The target was the bacterial Co2+/Mg2+ efflux protein ApaG.

Target sequence: MVRIQVFPEYIPEQSSPEVSRFSFTYRVIITNLGMAKVKLLSRHWLIINAEGDQERVDGPGVVGYTPELEAGESFEYSSHCPINTNWGTMEGSYTMMREDGSKFEANIERFYLVSDEVLA

Starting nanobody, numbered sequentially along the chain: QVQLVESGGGLVQPGGSLRLSCAASGFTFSNYSMGWFRQDPGKEREFVAALDSSGGLSAYADSVKGRFTISRDNAKNTLYLQMNNPKPEDTAVYYCARDKPGIFMFGVSDIDYWGQGTQVTVSS

All structures and binding changes here were predicted by computation, not measured.

In the first step, Met105 to Glu greatly weakened predicted binding. This CDR3 methionine had rested against target Arg43 and Val62, with backbone hydrogen bonds to Val63 and Gly64. The variant could not be placed reliably, suggesting that the site preferred a flexible, nonpolar chain to a charge.

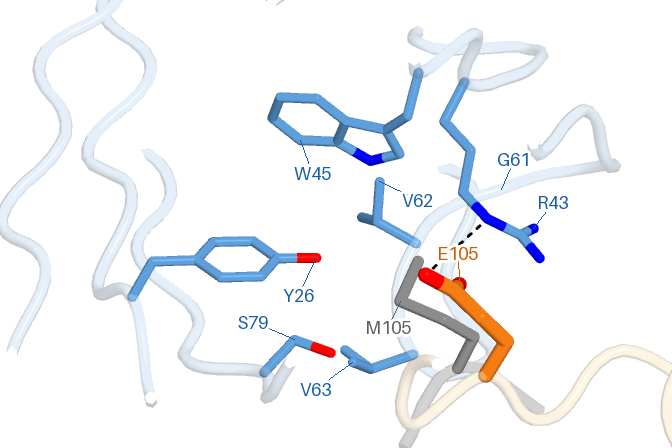
Met105 to Glu near target Arg43, Val62 and Val63, with the old side chain gray, the new one orange and target residues blue. Dashes in these pictures mark polar contacts in a single prediction; the text goes by what most predictions agree on, which may be fewer bonds.

For Gly102 to Ala, the prediction was much poorer binding. The CDR3 glycine had only grazed target His80 and Pro82, and the variant had no dependable pose. The loop may have needed glycine's small size or backbone freedom.

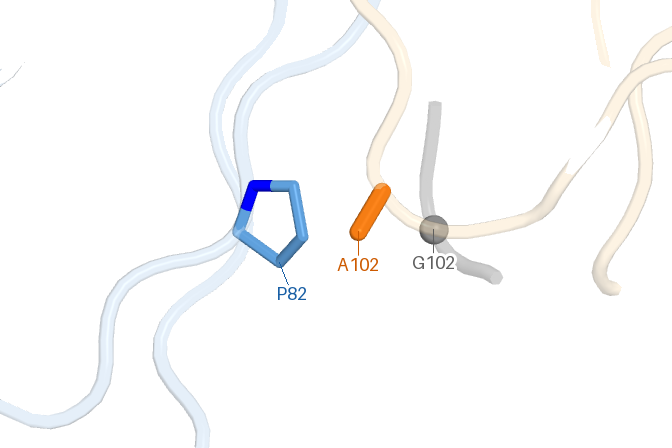
Gly102 to Ala beside target Pro82.

With Ser109 to Thr, predicted affinity rose above the starting design's, and the variant became the reference. In CDR3, serine had brushed target Asp58, Gly59 and Pro60, while threonine brushed only Gly59 and Pro60. These faint contacts did not explain the gain.

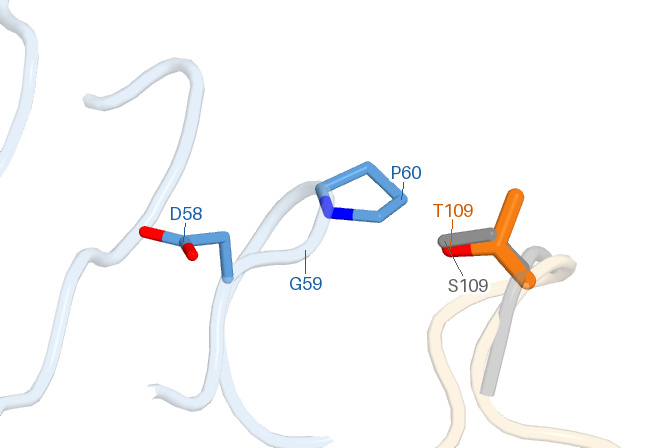
Ser109 to Thr near target Asp58, Gly59 and Pro60.

Ser53 to Trp in CDR2, together with Lys100 to Arg in CDR3, strengthened predicted binding, and both were kept. Serine had scarcely reached target Gln14, whereas the broad tryptophan ring lay against Gln14 and His80. Arginine skimmed target Arg56 and Val57, where lysine had made no lasting contact, and binder Leu57 picked up target Ser79. Neither replacement could be credited alone.

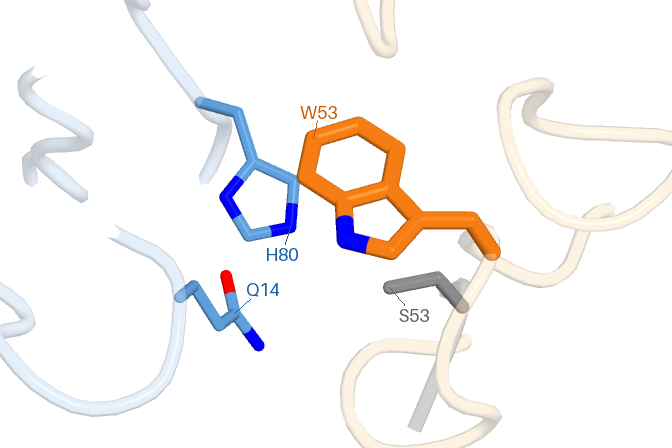
Ser53 to Trp with target Gln14 and His80.

Phe106 to Trp came out with far poorer predicted binding. The CDR3 phenylalanine had made only slight contact with target Gly64, yet no convincing complex emerged with tryptophan. The larger ring may have crowded the target loop or disturbed CDR3 itself.

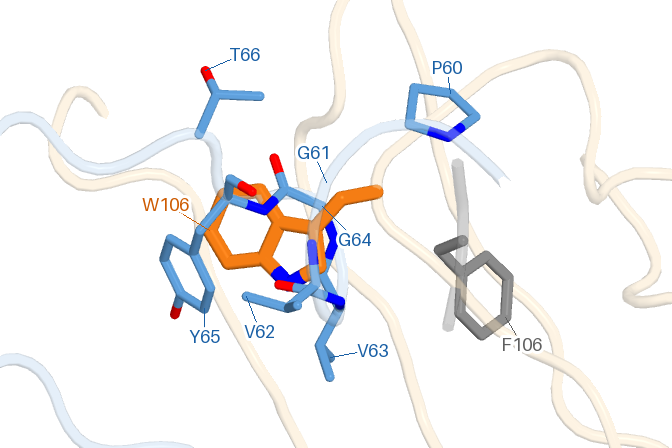
Phe106 to Trp, overlaid on the earlier pose, along target Pro60 to Thr66.

After Arg100 to Leu and Gly107 to Tyr, predicted affinity fell far below the reference. Arg100 had lightly touched target Arg56 and Val57, and Gly107, also in CDR3, had grazed Arg43 and Pro60. The variant's placement was uncertain, and either the lost charge or the added bulk could have been responsible.

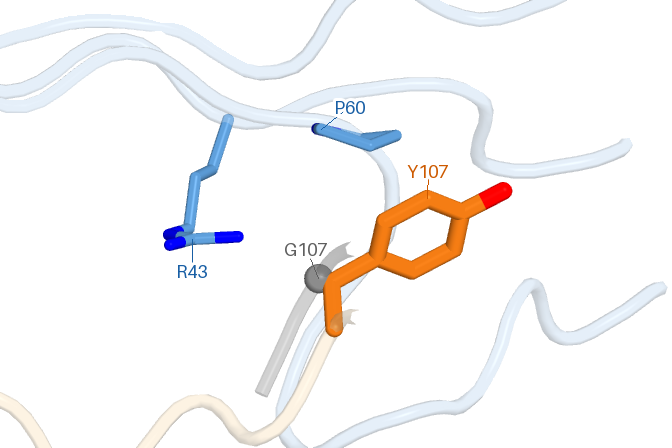
Gly107 to Tyr near target Arg43 and Pro60.

Ile103 to Trp greatly strengthened predicted binding and gave a new reference. Isoleucine had only brushed target Val57, but tryptophan spread from CDR3 across Ile47, Val57, Cys81 and Pro82. Binder Arg100 also settled against target Val57. Covering this hydrophobic patch apparently outweighed binder Met105 losing its contact with Val62 and its backbone hydrogen bond to Gly64.

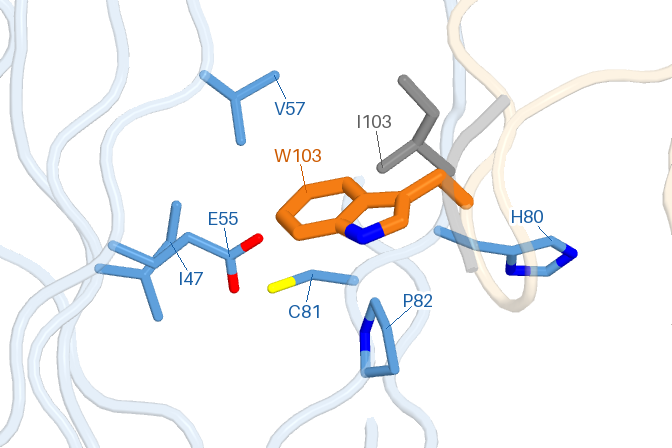
Ile103 to Trp among target Ile47, Val57, Cys81 and Pro82.

For Phe104 to Asp, the model gave much poorer binding. This CDR3 ring had lain against target Val63, Ser79 and His80, while its backbone hydrogen-bonded to Ser79. Aspartate yielded no reliable pose, probably because a short, charged group could not replace that nonpolar surface.

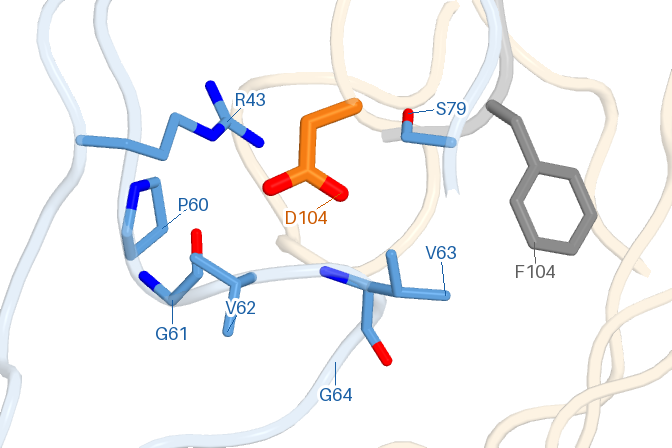
Phe104 to Asp, overlaid on the earlier pose, near target Val63 and Ser79.

With Ser54 to Ile, predicted affinity stayed about level with the reference, so serine was retained. Isoleucine made fuller contact with target Gln14 than the CDR2 serine had, but extra nonpolar bulk against this polar loop residue seemed to offer no net benefit.

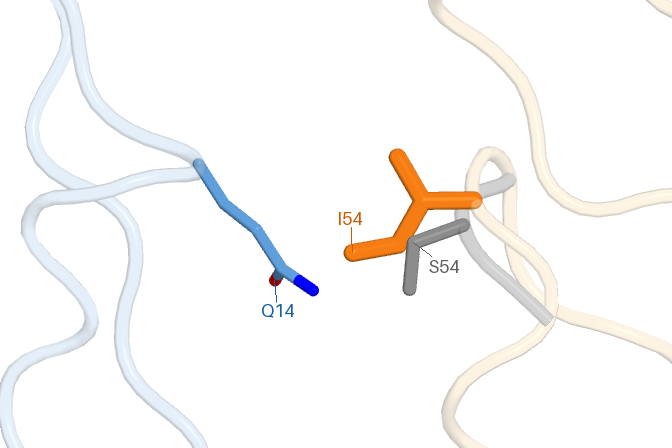
Ser54 to Ile beside target Gln14.

Phe104 to Gln sharply weakened predicted binding. Glutamine was neutral and longer than aspartate, yet it too left the complex without a trustworthy pose. Charge alone therefore seemed not to be the problem, which pointed to the ring's fit against target Val63, Ser79 and His80.

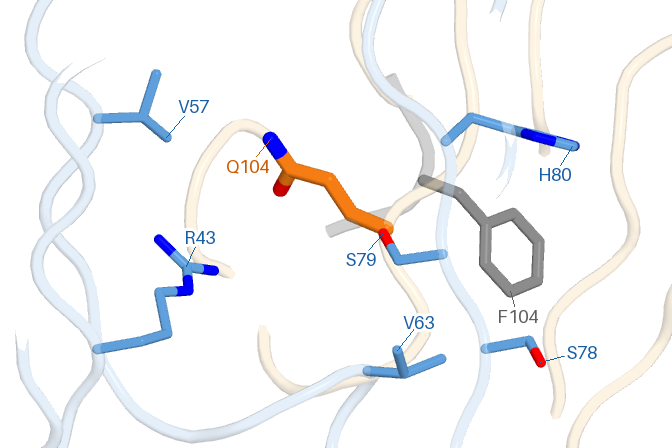
Phe104 to Gln, overlaid on the earlier pose, near target Val63, Ser79 and His80.

The result for Thr109 to Met was poorer predicted binding. Threonine's light touch on target Gly59 and Pro60 gave way to no persistent contact. Binder Leu57 also lost target Ser79, and binder Arg100 lost target Val57, hinting at a wider shift in the interface.

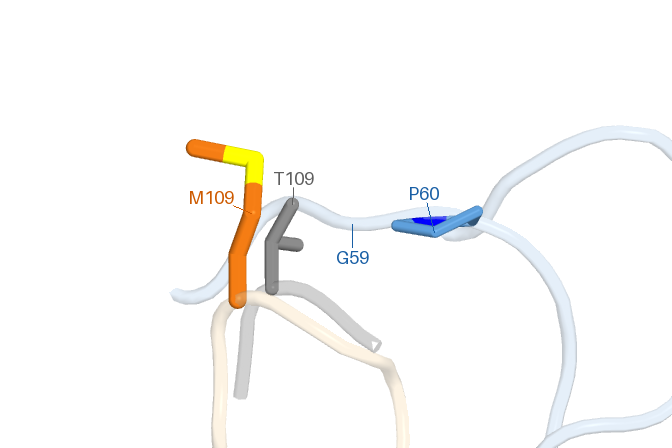
Thr109 to Met near target Gly59 and Pro60.

Gly107 to Glu put predicted affinity far below the reference. Where glycine had grazed target Arg43 and Pro60, glutamate met Gly59 and formed a salt bridge with Arg43. Binder Trp103, Phe104 and Met105 gained contacts, but Met105 lost target Arg43, Leu57 lost Ser79, and Arg100 lost Val57. As with the earlier tyrosine, a side chain here may have forced the loop into a less favorable fit.

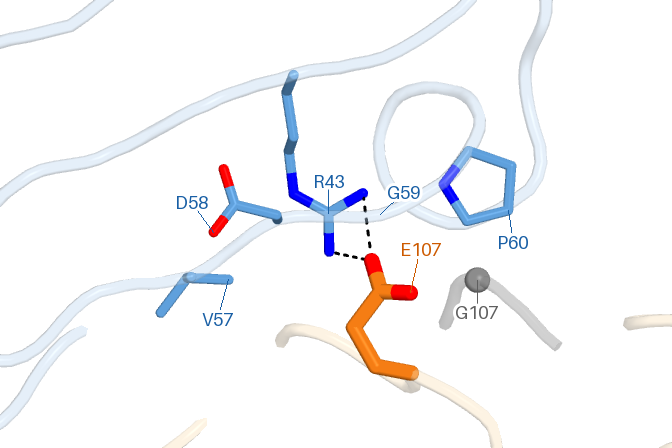
Gly107 to Glu with target Arg43, Gly59 and Pro60.

Thr109 to Leu weakened predicted binding. Like methionine, leucine held no steady contact with the target, giving up Gly59 and Pro60. The position seemed to suit a small hydroxyl-bearing residue better than a longer hydrophobic one.

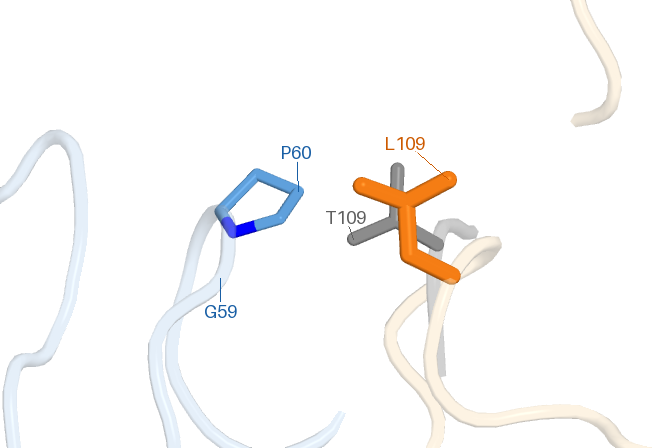
Thr109 to Leu near target Gly59 and Pro60.

For Trp103 to Phe, the prediction was improved binding, and this became the reference. Phenylalanine kept target Ile47, Val57, Cys81 and Pro82 and added Glu55. The smaller ring may have seated more neatly while still covering the patch that isoleucine had missed.

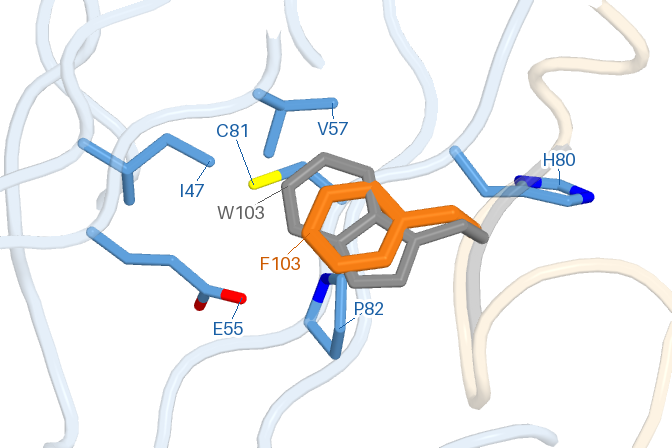
Trp103 to Phe among target Ile47, Glu55, Val57, Cys81 and Pro82.

With Asp110 to Ser, predicted affinity dropped far below the reference. The CDR3 aspartate had formed a salt bridge with target Arg43, while serine merely skimmed Val57. Binder Ser54, Leu57 and Arg100 also lost interactions. New contacts from binder Phe47 and Ala59 to target Val63, and a backbone hydrogen bond from Met105 to Arg43, apparently could not replace the charge pairing.

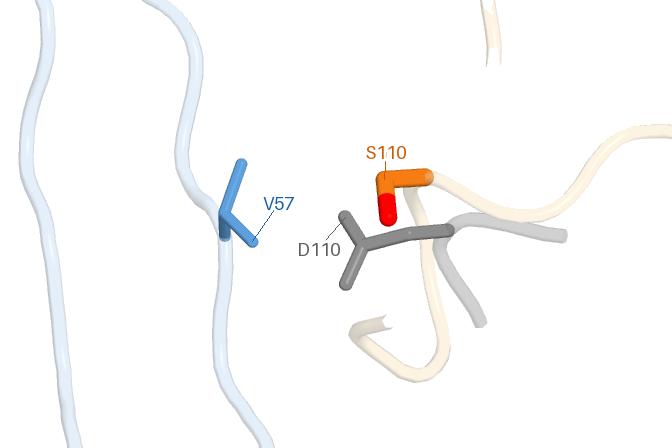
Asp110 to Ser near target Val57, with the old binder overlaid on the new pose.

Pro101 to Arg with Phe103 to Glu greatly weakened predicted binding. Proline had just touched target Pro82, whereas arginine formed a salt bridge with Glu55. Glutamate paired with target Arg43 and made backbone hydrogen bonds to Ser79 and His80, but abandoned phenylalanine's hydrophobic patch. Binder Arg100 and Met105 both lost target Val57, although Met105 gained contacts elsewhere. Uncovering the patch or removing proline's rigidity could each have been costly.

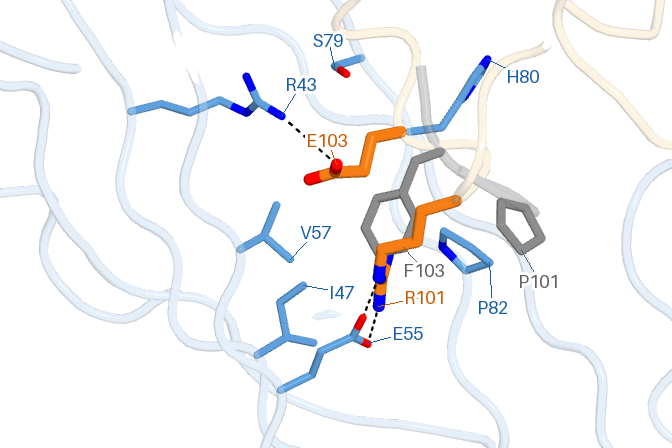
Pro101 to Arg and Phe103 to Glu with target Arg43, Ile47, Glu55 and Val57.

Phe103 to Ile with Met105 to Glu gave much poorer predicted binding. Isoleucine kept target Ile47, Val57 and Cys81 and reached Tyr26 and Trp45, but lost Glu55 and Pro82. Glutamate gave up methionine's contact with Val57, formed a salt bridge with Arg43, and hydrogen-bonded to Tyr26, Trp45, Val63 and Gly64. Among other shifts, binder Trp53 lost its packing against target Gln14, and Phe104 its packing against Ser79. Both new residues had fared worse at these positions before, so neither could be singled out. The polar bonds may not have repaid the cost of burying a charge.

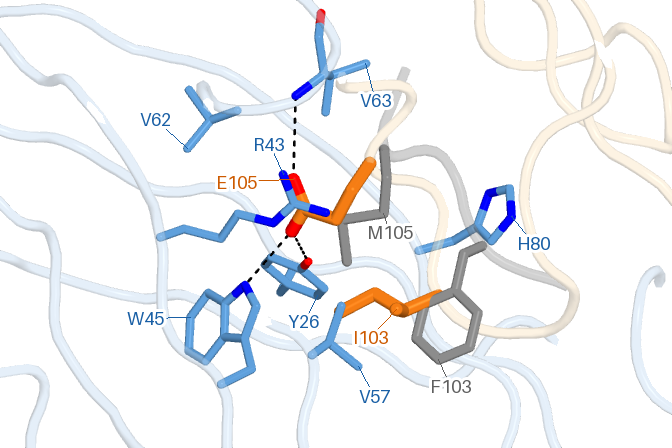
Phe103 to Ile and Met105 to Glu with target Tyr26, Arg43, Trp45 and Val57.

The best design overall carried Ser53 to Trp, Lys100 to Arg, Ile103 to Phe and Ser109 to Thr. It had a confidently modelled interface and was predicted to bind far better than the starting nanobody.

Final sequence: QVQLVESGGGLVQPGGSLRLSCAASGFTFSNYSMGWFRQDPGKEREFVAALDWSGGLSAYADSVKGRFTISRDNAKNTLYLQMNNPKPEDTAVYYCARDRPGFFMFGVTDIDYWGQGTQVTVSS

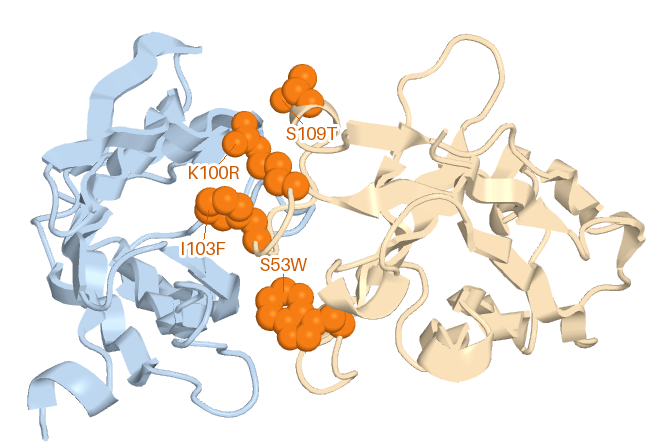
The final complex, with the target pale blue, the binder pale orange and side chains that differ from the start as orange spheres.

Against this target, the predictions favored an aromatic and hydrophobic CDR3. Binder position 103 did best with phenylalanine, ahead of tryptophan, over target Ile47, Val57, Cys81 and Pro82. Phe104 against Val63, Ser79 and His80, Met105 against Arg43 and Val57, and the Asp110 salt bridge to Arg43 all appeared worth keeping. So did glycine at 102 and 107, phenylalanine at 106 and threonine at 109.

Trp53, against target Gln14 and His80, and Arg100, against Val57, were favored as a pair, while position 54 accepted serine or isoleucine. Binder Phe47, Asp52, Leu57 and Tyr60 also contacted the target but were never varied. The predictions argued against polar or acidic residues at 103 to 105, added bulk at the two glycines or at 106, and long side chains at 109. Every variant that introduced a new salt bridge was predicted to bind much worse, so covering the nonpolar patch while preserving the loop's shape looked more useful than adding charge pairs.